# Mutating an antibody Fv against enamine/imine deaminase

Target, enamine/imine deaminase: MKTIINTVNAPAAIGPYSQANLANGVLYISGQIPVDPATGKLVEGIEKETHQVMKNLEAILTEAGMTFKNVVKASIFLKSMDDFAVMNDIYASYLDAESFPARETVQVSCLPKNVDIEISMIAHQD

Starting Fv, with heavy (HC) and light (LC) chains each numbered sequentially: VH: QVQLVQSGAEVKKPGSSVKVSCKASGYSFTHFIFNWVRQAPGQGLEWMGRVIGHNGITDYAEKFKKRVTITADKSTSTAYMELSSLRSEDTAVYYCARESPDSFAFDYWGQGTLVTVSS VL: EIVLTQSPDFQSVTPKEKVTITCSANSALKEVYWYQQKPDQSPKLWVHGTSNLESGVPSRFSGSGSGTDFTLTINSLEAEDAATYYCHHGDSDLATFGGGTKVEIK

Computed backbone of the complex, before any changes:
Amino acid sequence: MKTIINTVNAPAAIGPYSQANLANGVLYISGQIPVDPATGKLVEGIEKETHQVMKNLEAILTEAGMTFKNVVKASIFLKSMDDFAVMNDIYASYLDAESFPARETVQVSCLPKNVDIEISMIAHQD
Amino acid sequence: QVQLVQSGAEVKKPGSSVKVSCKASGYSFTHFIFNWVRQAPGQGLEWMGRVIGHNGITDYAEKFKKRVTITADKSTSTAYMELSSLRSEDTAVYYCARESPDSFAFDYWGQGTLVTVSS
Amino acid sequence: EIVLTQSPDFQSVTPKEKVTITCSANSALKEVYWYQQKPDQSPKLWVHGTSNLESGVPSRFSGSGSGTDFTLTINSLEAEDAATYYCHHGDSDLATFGGGTKVEIK
């Protein structure tokens, strides 16, 4: 049995997906792109993009009663690995250094809406 | 499958307004980004503006900004384009198109609505 | 403001010959989209992301380019390819089209 997680504080789903699904204490969060949920518009530039993606993830975690401390796996997709250092510094600033999730970071040919970054997360309830 | 069905052709007098509808149907998960594009006889495609169906936020081309109003009814998946102060050069086919969720391409187009402006 | 300039405006081409359509922007773009429009029909998305053919588009079509210069190519023109082709660029704020290129069979 799964519970669909939905919040107005993250971008609305505009396709055949949920913002997240909670099943057996595990939260599966859809990949977040840098859409500002208040305006529906993309932010631009890897610094602003990474901040917006992390804020979107945080809003979904909060709706499920969780925080970044609950995150066990993060998957990071970059348009260019040249952005890695800037992305990594900002990503780390949202997390507890004592409890980093497992992670992969890969370069891809293209992302939805031609953005520079997408991040998905899996989180476990305490 | 996604389908966009527009309202029928209209004949209007200069100085009046026209409101064209575009109903989305088929497989869709409630939210649409609608774009309006017109094509005068023998001419190219001209973007007029768009509306985000979820929240009603609009962007208009500068040329039309003072005369166009684009709206969306989220509950019926229907977009509307109203063009005021019509002139003879506004005679055109008006298209609605869906912006792809994956890019900025327009992946589905309505059949077009001919608006003829004549005295 | 982004301006897309297509060239040529018109081509009349012998069957089986190569067709080249260019789309030039006044500033660098991440990508363009291409549409095919036949008389009295709505445009159809033909190529997305500069080079990705839509489902059902024959492999004789290809898209390429980067920066300010983009190309749609038909390697061996067929009668059914006679149409007007438009390039398009969009972002979260605005969209713009090129002027179109009409392709006819000679």

All structures and outcomes here are computed, not measured in an assay.

## Trial 1

Problem: How does HC H31L/H54M, in CDR-H1 and CDR-H2, affect the predicted favourability of binding?

Solution: It goes down. Two polar rings become hydrophobic side chains, but neither design has a reliable pose to explain the drop. The starting Fv remains the reference.

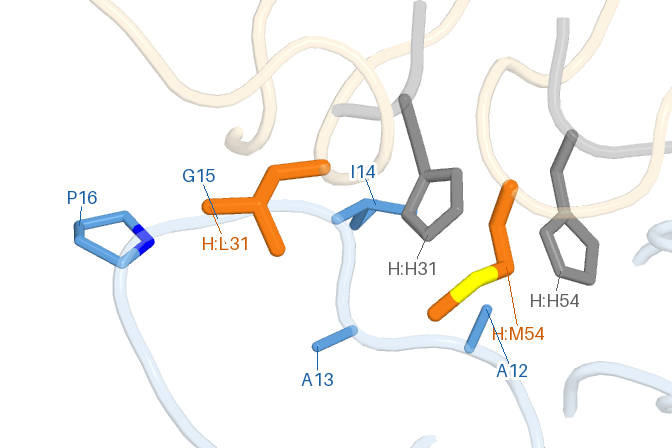
HC H31L/H54M with target Ala12 to Pro16, showing old side chains in gray, new ones in orange and target residues in blue. The close-ups each come from a single predicted structure, whose polar contacts are dashed; the text counts only contacts that most of the models share.

## Trial 2

Problem: Is the HC F104Y variant, changed in CDR-H3, predicted to hold the target as well as the reference?

Solution: No, less well. The ring gains a hydroxyl, but its placement is uncertain before and after. The mutation is dropped.

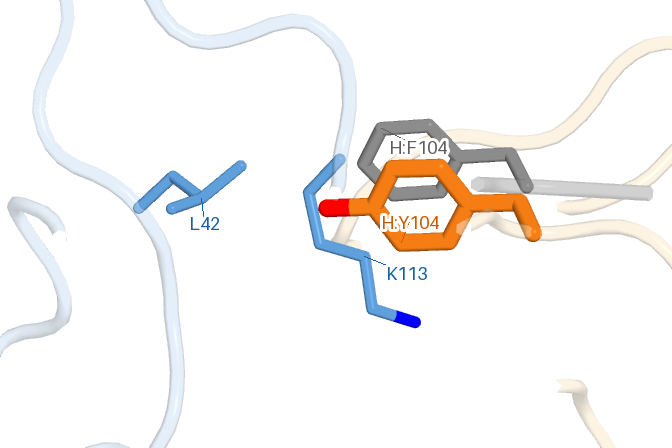
HC F104Y with target Leu42 and Lys113.

## Trial 3

Problem: Does HC S100L, in CDR-H3, help or harm predicted binding?

Solution: It harms it, and is discarded. Leucine is bulkier and less polar than serine, but again no dependable pose reveals a cause.

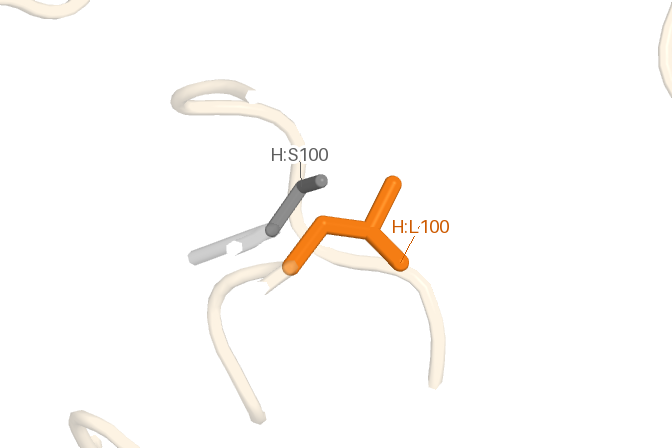
HC S100L, with no target residue near enough to draw.

## Trial 4

Problem: Should HC H54E/S103N, in CDR-H2 and CDR-H3, go into affinity maturation?

Solution: Yes, predicted binding improves greatly, and this becomes the reference. A well-defined pose emerges, with HC Glu54 against target Ala12 and the backbone of HC Asn103 hydrogen-bonded to target Lys113. That bond does not require an asparagine side chain, and neither mutation can be credited alone.

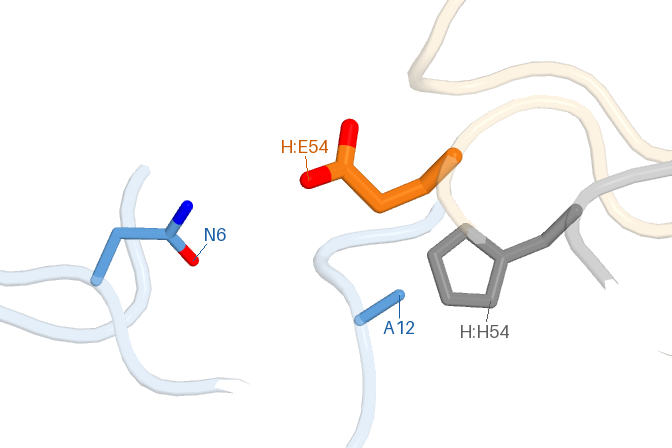
HC H54E with target Asn6 and Ala12.

## Trial 5

Problem: What does HC P101A/LC S92D, in CDR-H3 and CDR-L3, do to the computed favourability of binding?

Solution: It is essentially unaffected, so the reference stays. HC Pro101 rests on target Ile14, whereas alanine only grazes target Ile14, Gly15 and Lys113. Like serine, LC Asp92 packs against target Lys41 and Leu42 and hydrogen-bonds to the latter's backbone; its own backbone adds a bond to Lys41. A loss and a gain may cancel.

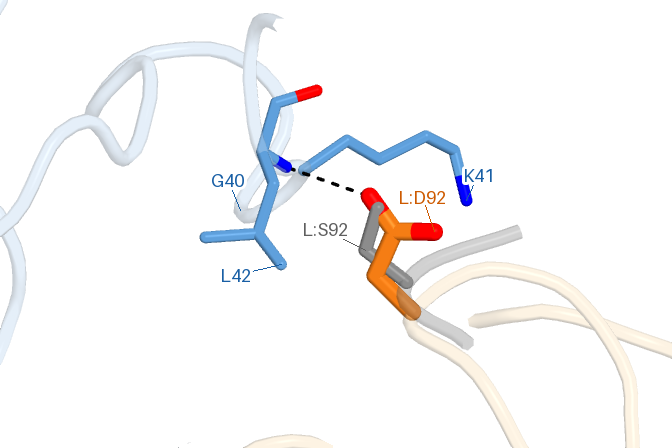
LC S92D with target Gly40, Lys41 and Leu42.

## Trial 6

Problem: With HC R50K/I57V in CDR-H2, is the Fv expected to hold on as well as before?

Solution: No, it holds less well, and the pair is dropped. HC Arg50 sits near the like charge of target Lys41, while its replacement makes no lasting contact. HC Val57 still meets target Thr39, and LC Asp93 gains packing on target Lys41. Valine's smaller surface might outweigh any eased repulsion, but the contacts do not settle this.

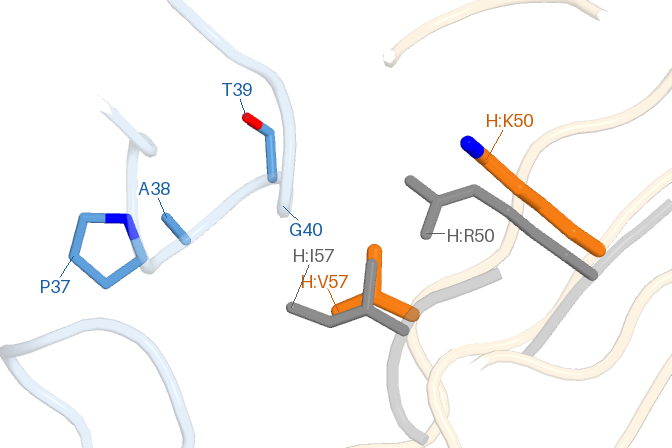
HC R50K/I57V with target Pro37 to Gly40.

## Trial 7

Problem: Is HC I33L, in CDR-H1, a help or a harm to modelled binding?

Solution: A large harm, so isoleucine stays. HC Ile33 packs against target Ile14, but leucine merely brushes it and target Lys113. HC Phe104 also loses target Leu42. New packing by HC His31, HC Ile52 and LC Asp93, on target Pro16, Ile14 and Lys41 respectively, does not compensate. Moving the side chain's branch point probably disturbs a close hydrophobic fit.

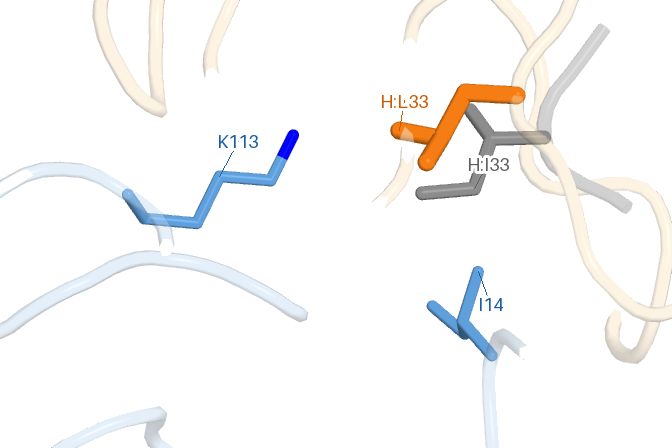
HC I33L with target Ile14 and Lys113.

## Trial 8

Problem: Does HC F104L, in CDR-H3, belong in affinity maturation?

Solution: No, predicted binding falls sharply. HC Phe104 lies against target Leu42 and Lys113, and with leucine the pose becomes uncertain. A broad aromatic face may cover these side chains in a way leucine cannot.

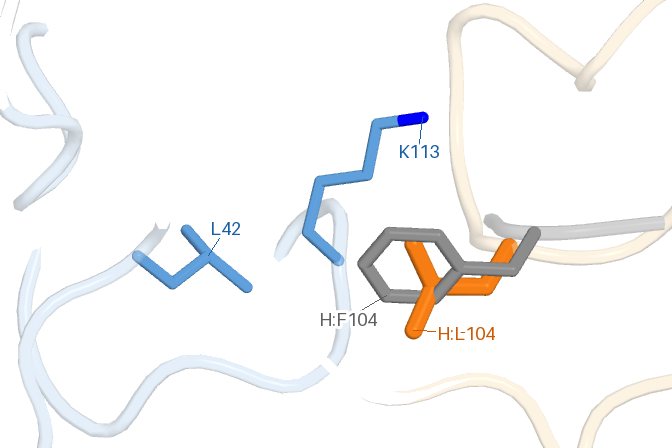
HC F104L with target Leu42 and Lys113.

## Trial 9

Problem: How does the predicted favourability of binding respond to LC S92Y, in CDR-L3?

Solution: It drops steeply, and serine is retained. LC Ser92 nestles against target Lys41 and Leu42, hydrogen-bonding to the Leu42 backbone. The tyrosine variant has no reliable pose, suggesting that the ring is too large here.

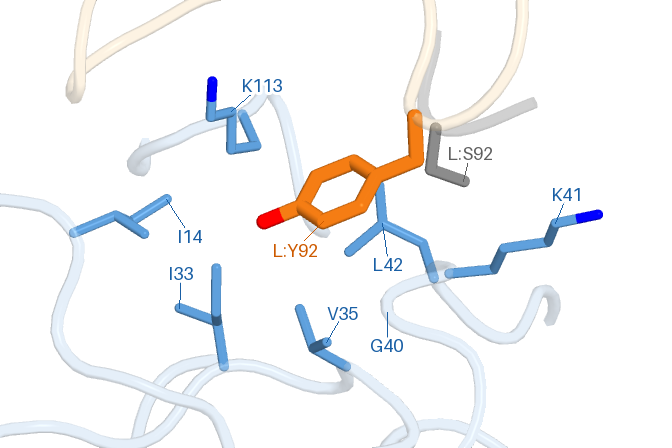
LC S92Y with target Ile14, Ile33, Val35, Gly40, Lys41, Leu42 and Lys113.

## Trial 10

Problem: Is HC I57T/D102F, in CDR-H2 and CDR-H3, predicted to preserve the hold on the target?

Solution: No, it holds far less well, and is set aside. In the reference, HC Ile57 meets target Thr39 and HC Asp102 pairs backbones with target Lys113. The variant cannot be placed confidently. Losing hydrophobic surface or replacing an acid beside a lysine could each be responsible.

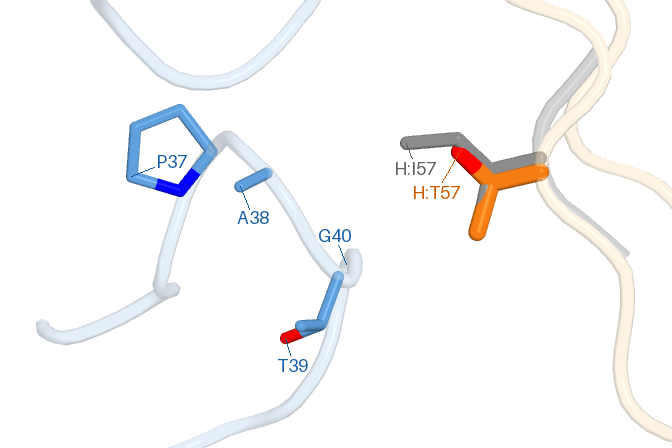
HC I57T, overlaid on the reference pose, with target Pro37 to Gly40.

## Trial 11

Problem: Does HC T30D/F104Y, in CDR-H1 and CDR-H3, help or harm computed binding?

Solution: Neither, really, so the reference stands. HC residue 30 only skims target Ala13 in either form. HC Tyr104 keeps the packing on target Lys113 but not Leu42. Tyrosine seems tolerable in this pair, although alone it hurts the starting Fv in Trial 2.

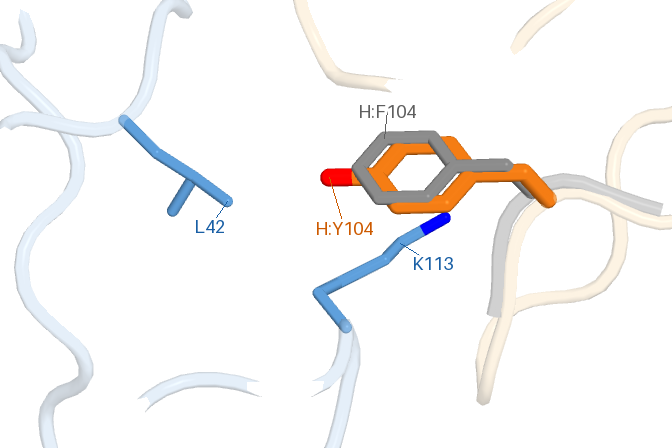
HC F104Y with target Leu42 and Lys113.

## Trial 12

Problem: Should HC P101D, in CDR-H3, be taken into affinity maturation?

Solution: Yes, it boosts predicted binding and gives the new reference. Packing at this position shifts from target Ile14 to Gly15. Alanine brings no net gain in Trial 5's pair, so the carboxylate may matter, perhaps through attraction to nearby target Lys113, though it forms no salt bridge.

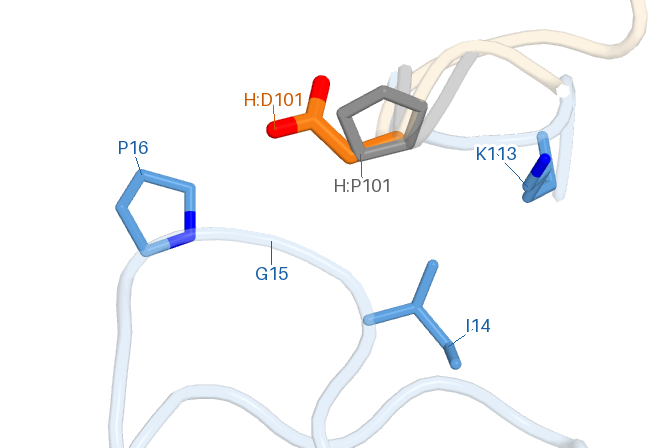
HC P101D with target Ile14, Gly15, Pro16 and Lys113.

## Trial 13

Problem: How is the modelled favourability of binding affected by LC S92N, in CDR-L3?

Solution: It falls greatly, and the mutation is dropped. Asparagine keeps serine's packing on target Lys41 and Leu42 and its bond to the Leu42 backbone, so contacts do not explain the loss. Similarly sized aspartate is tolerated in Trial 5's pair, perhaps because its charge offsets the extra bulk.

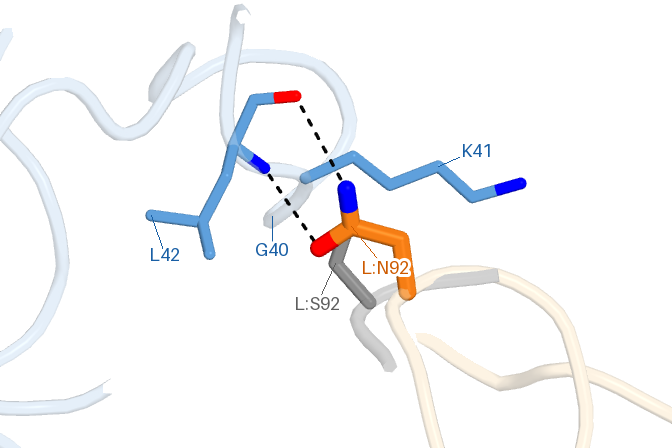
LC S92N with target Gly40, Lys41 and Leu42.

## Trial 14

Problem: Is the Fv with HC F32Y/D102E, in CDR-H1 and CDR-H3, expected to hold on as well as the reference?

Solution: Yes, and even better, so both mutations are kept. HC Phe32 has no stable contact, whereas tyrosine packs against target Gly15. HC Glu102 preserves the negative charge and the backbone pairing with target Lys113, while HC His31 loses its packing on target Ala13. The new tyrosine contact may help, but neither mutation is tested alone.

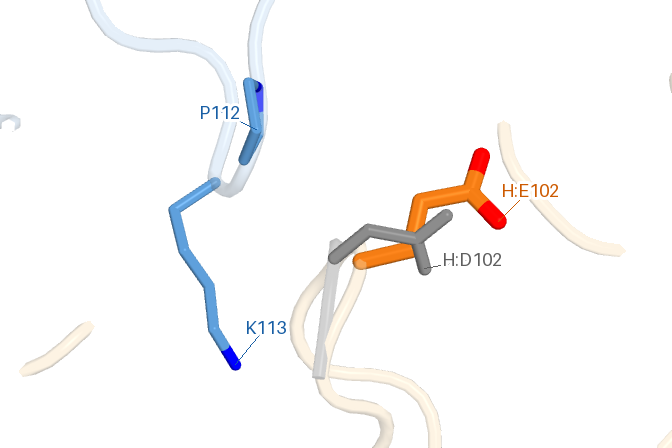
HC D102E with target Pro112 and Lys113.

## What this target wants

The best design carries HC F32Y/H54E/P101D/D102E/S103N and is predicted to bind far better than the start.

Final Fv: VH: QVQLVQSGAEVKKPGSSVKVSCKASGYSFTHYIFNWVRQAPGQGLEWMGRVIGENGITDYAEKFKKRVTITADKSTSTAYMELSSLRSEDTAVYYCARESDENFAFDYWGQGTLVTVSS VL: EIVLTQSPDFQSVTPKEKVTITCSANSALKEVYWYQQKPDQSPKLWVHGTSNLESGVPSRFSGSGSGTDFTLTINSLEAEDAATYYCHHGDSDLATFGGGTKVEIK

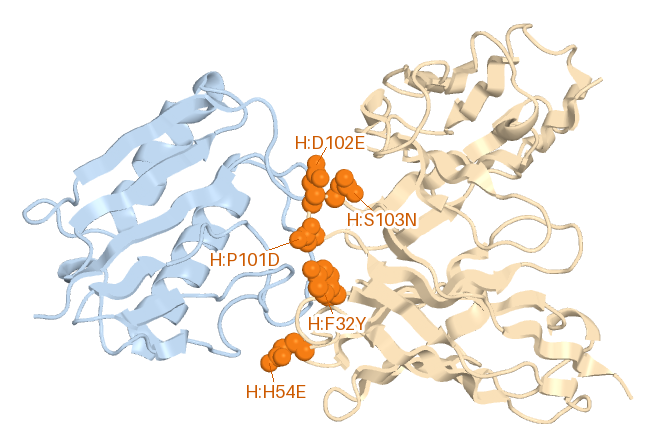
The final complex, with the target pale blue, the binder pale orange and side chains that differ from the start as orange spheres.

The predictions favor acidic partners for two target lysines. Lys113 forms a salt bridge with HC Glu99 and hydrogen bonds with the backbones of HC Ser100, Glu102 and Asn103. Lys41 forms salt bridges with HC Asp59 and LC Asp93. These acids, like LC Lys30 and Glu31, which hydrogen-bond to target Asn114, are never varied, so their value is inferred from the structure.

Along the target's Ala12 to Tyr17 loop, the predictions favor close packing: HC Ile33 on Ile14, HC Asp101 on Ile14 and Gly15, HC Tyr32 on Gly15 and HC Glu54 on Ala12. HC His31 adds hydrogen bonds to the backbone of target Gly15 and Tyr17. Elsewhere they favor an aromatic ring at HC 104, preferably phenylalanine, and a small serine at LC 92, both against target Leu42.

The clearest things to avoid are leucine at HC 33 or 104 and tyrosine or asparagine at LC 92. On weaker evidence from paired mutations, the predictions also favor keeping HC Ile57 against target Thr39 and an acid at HC 102.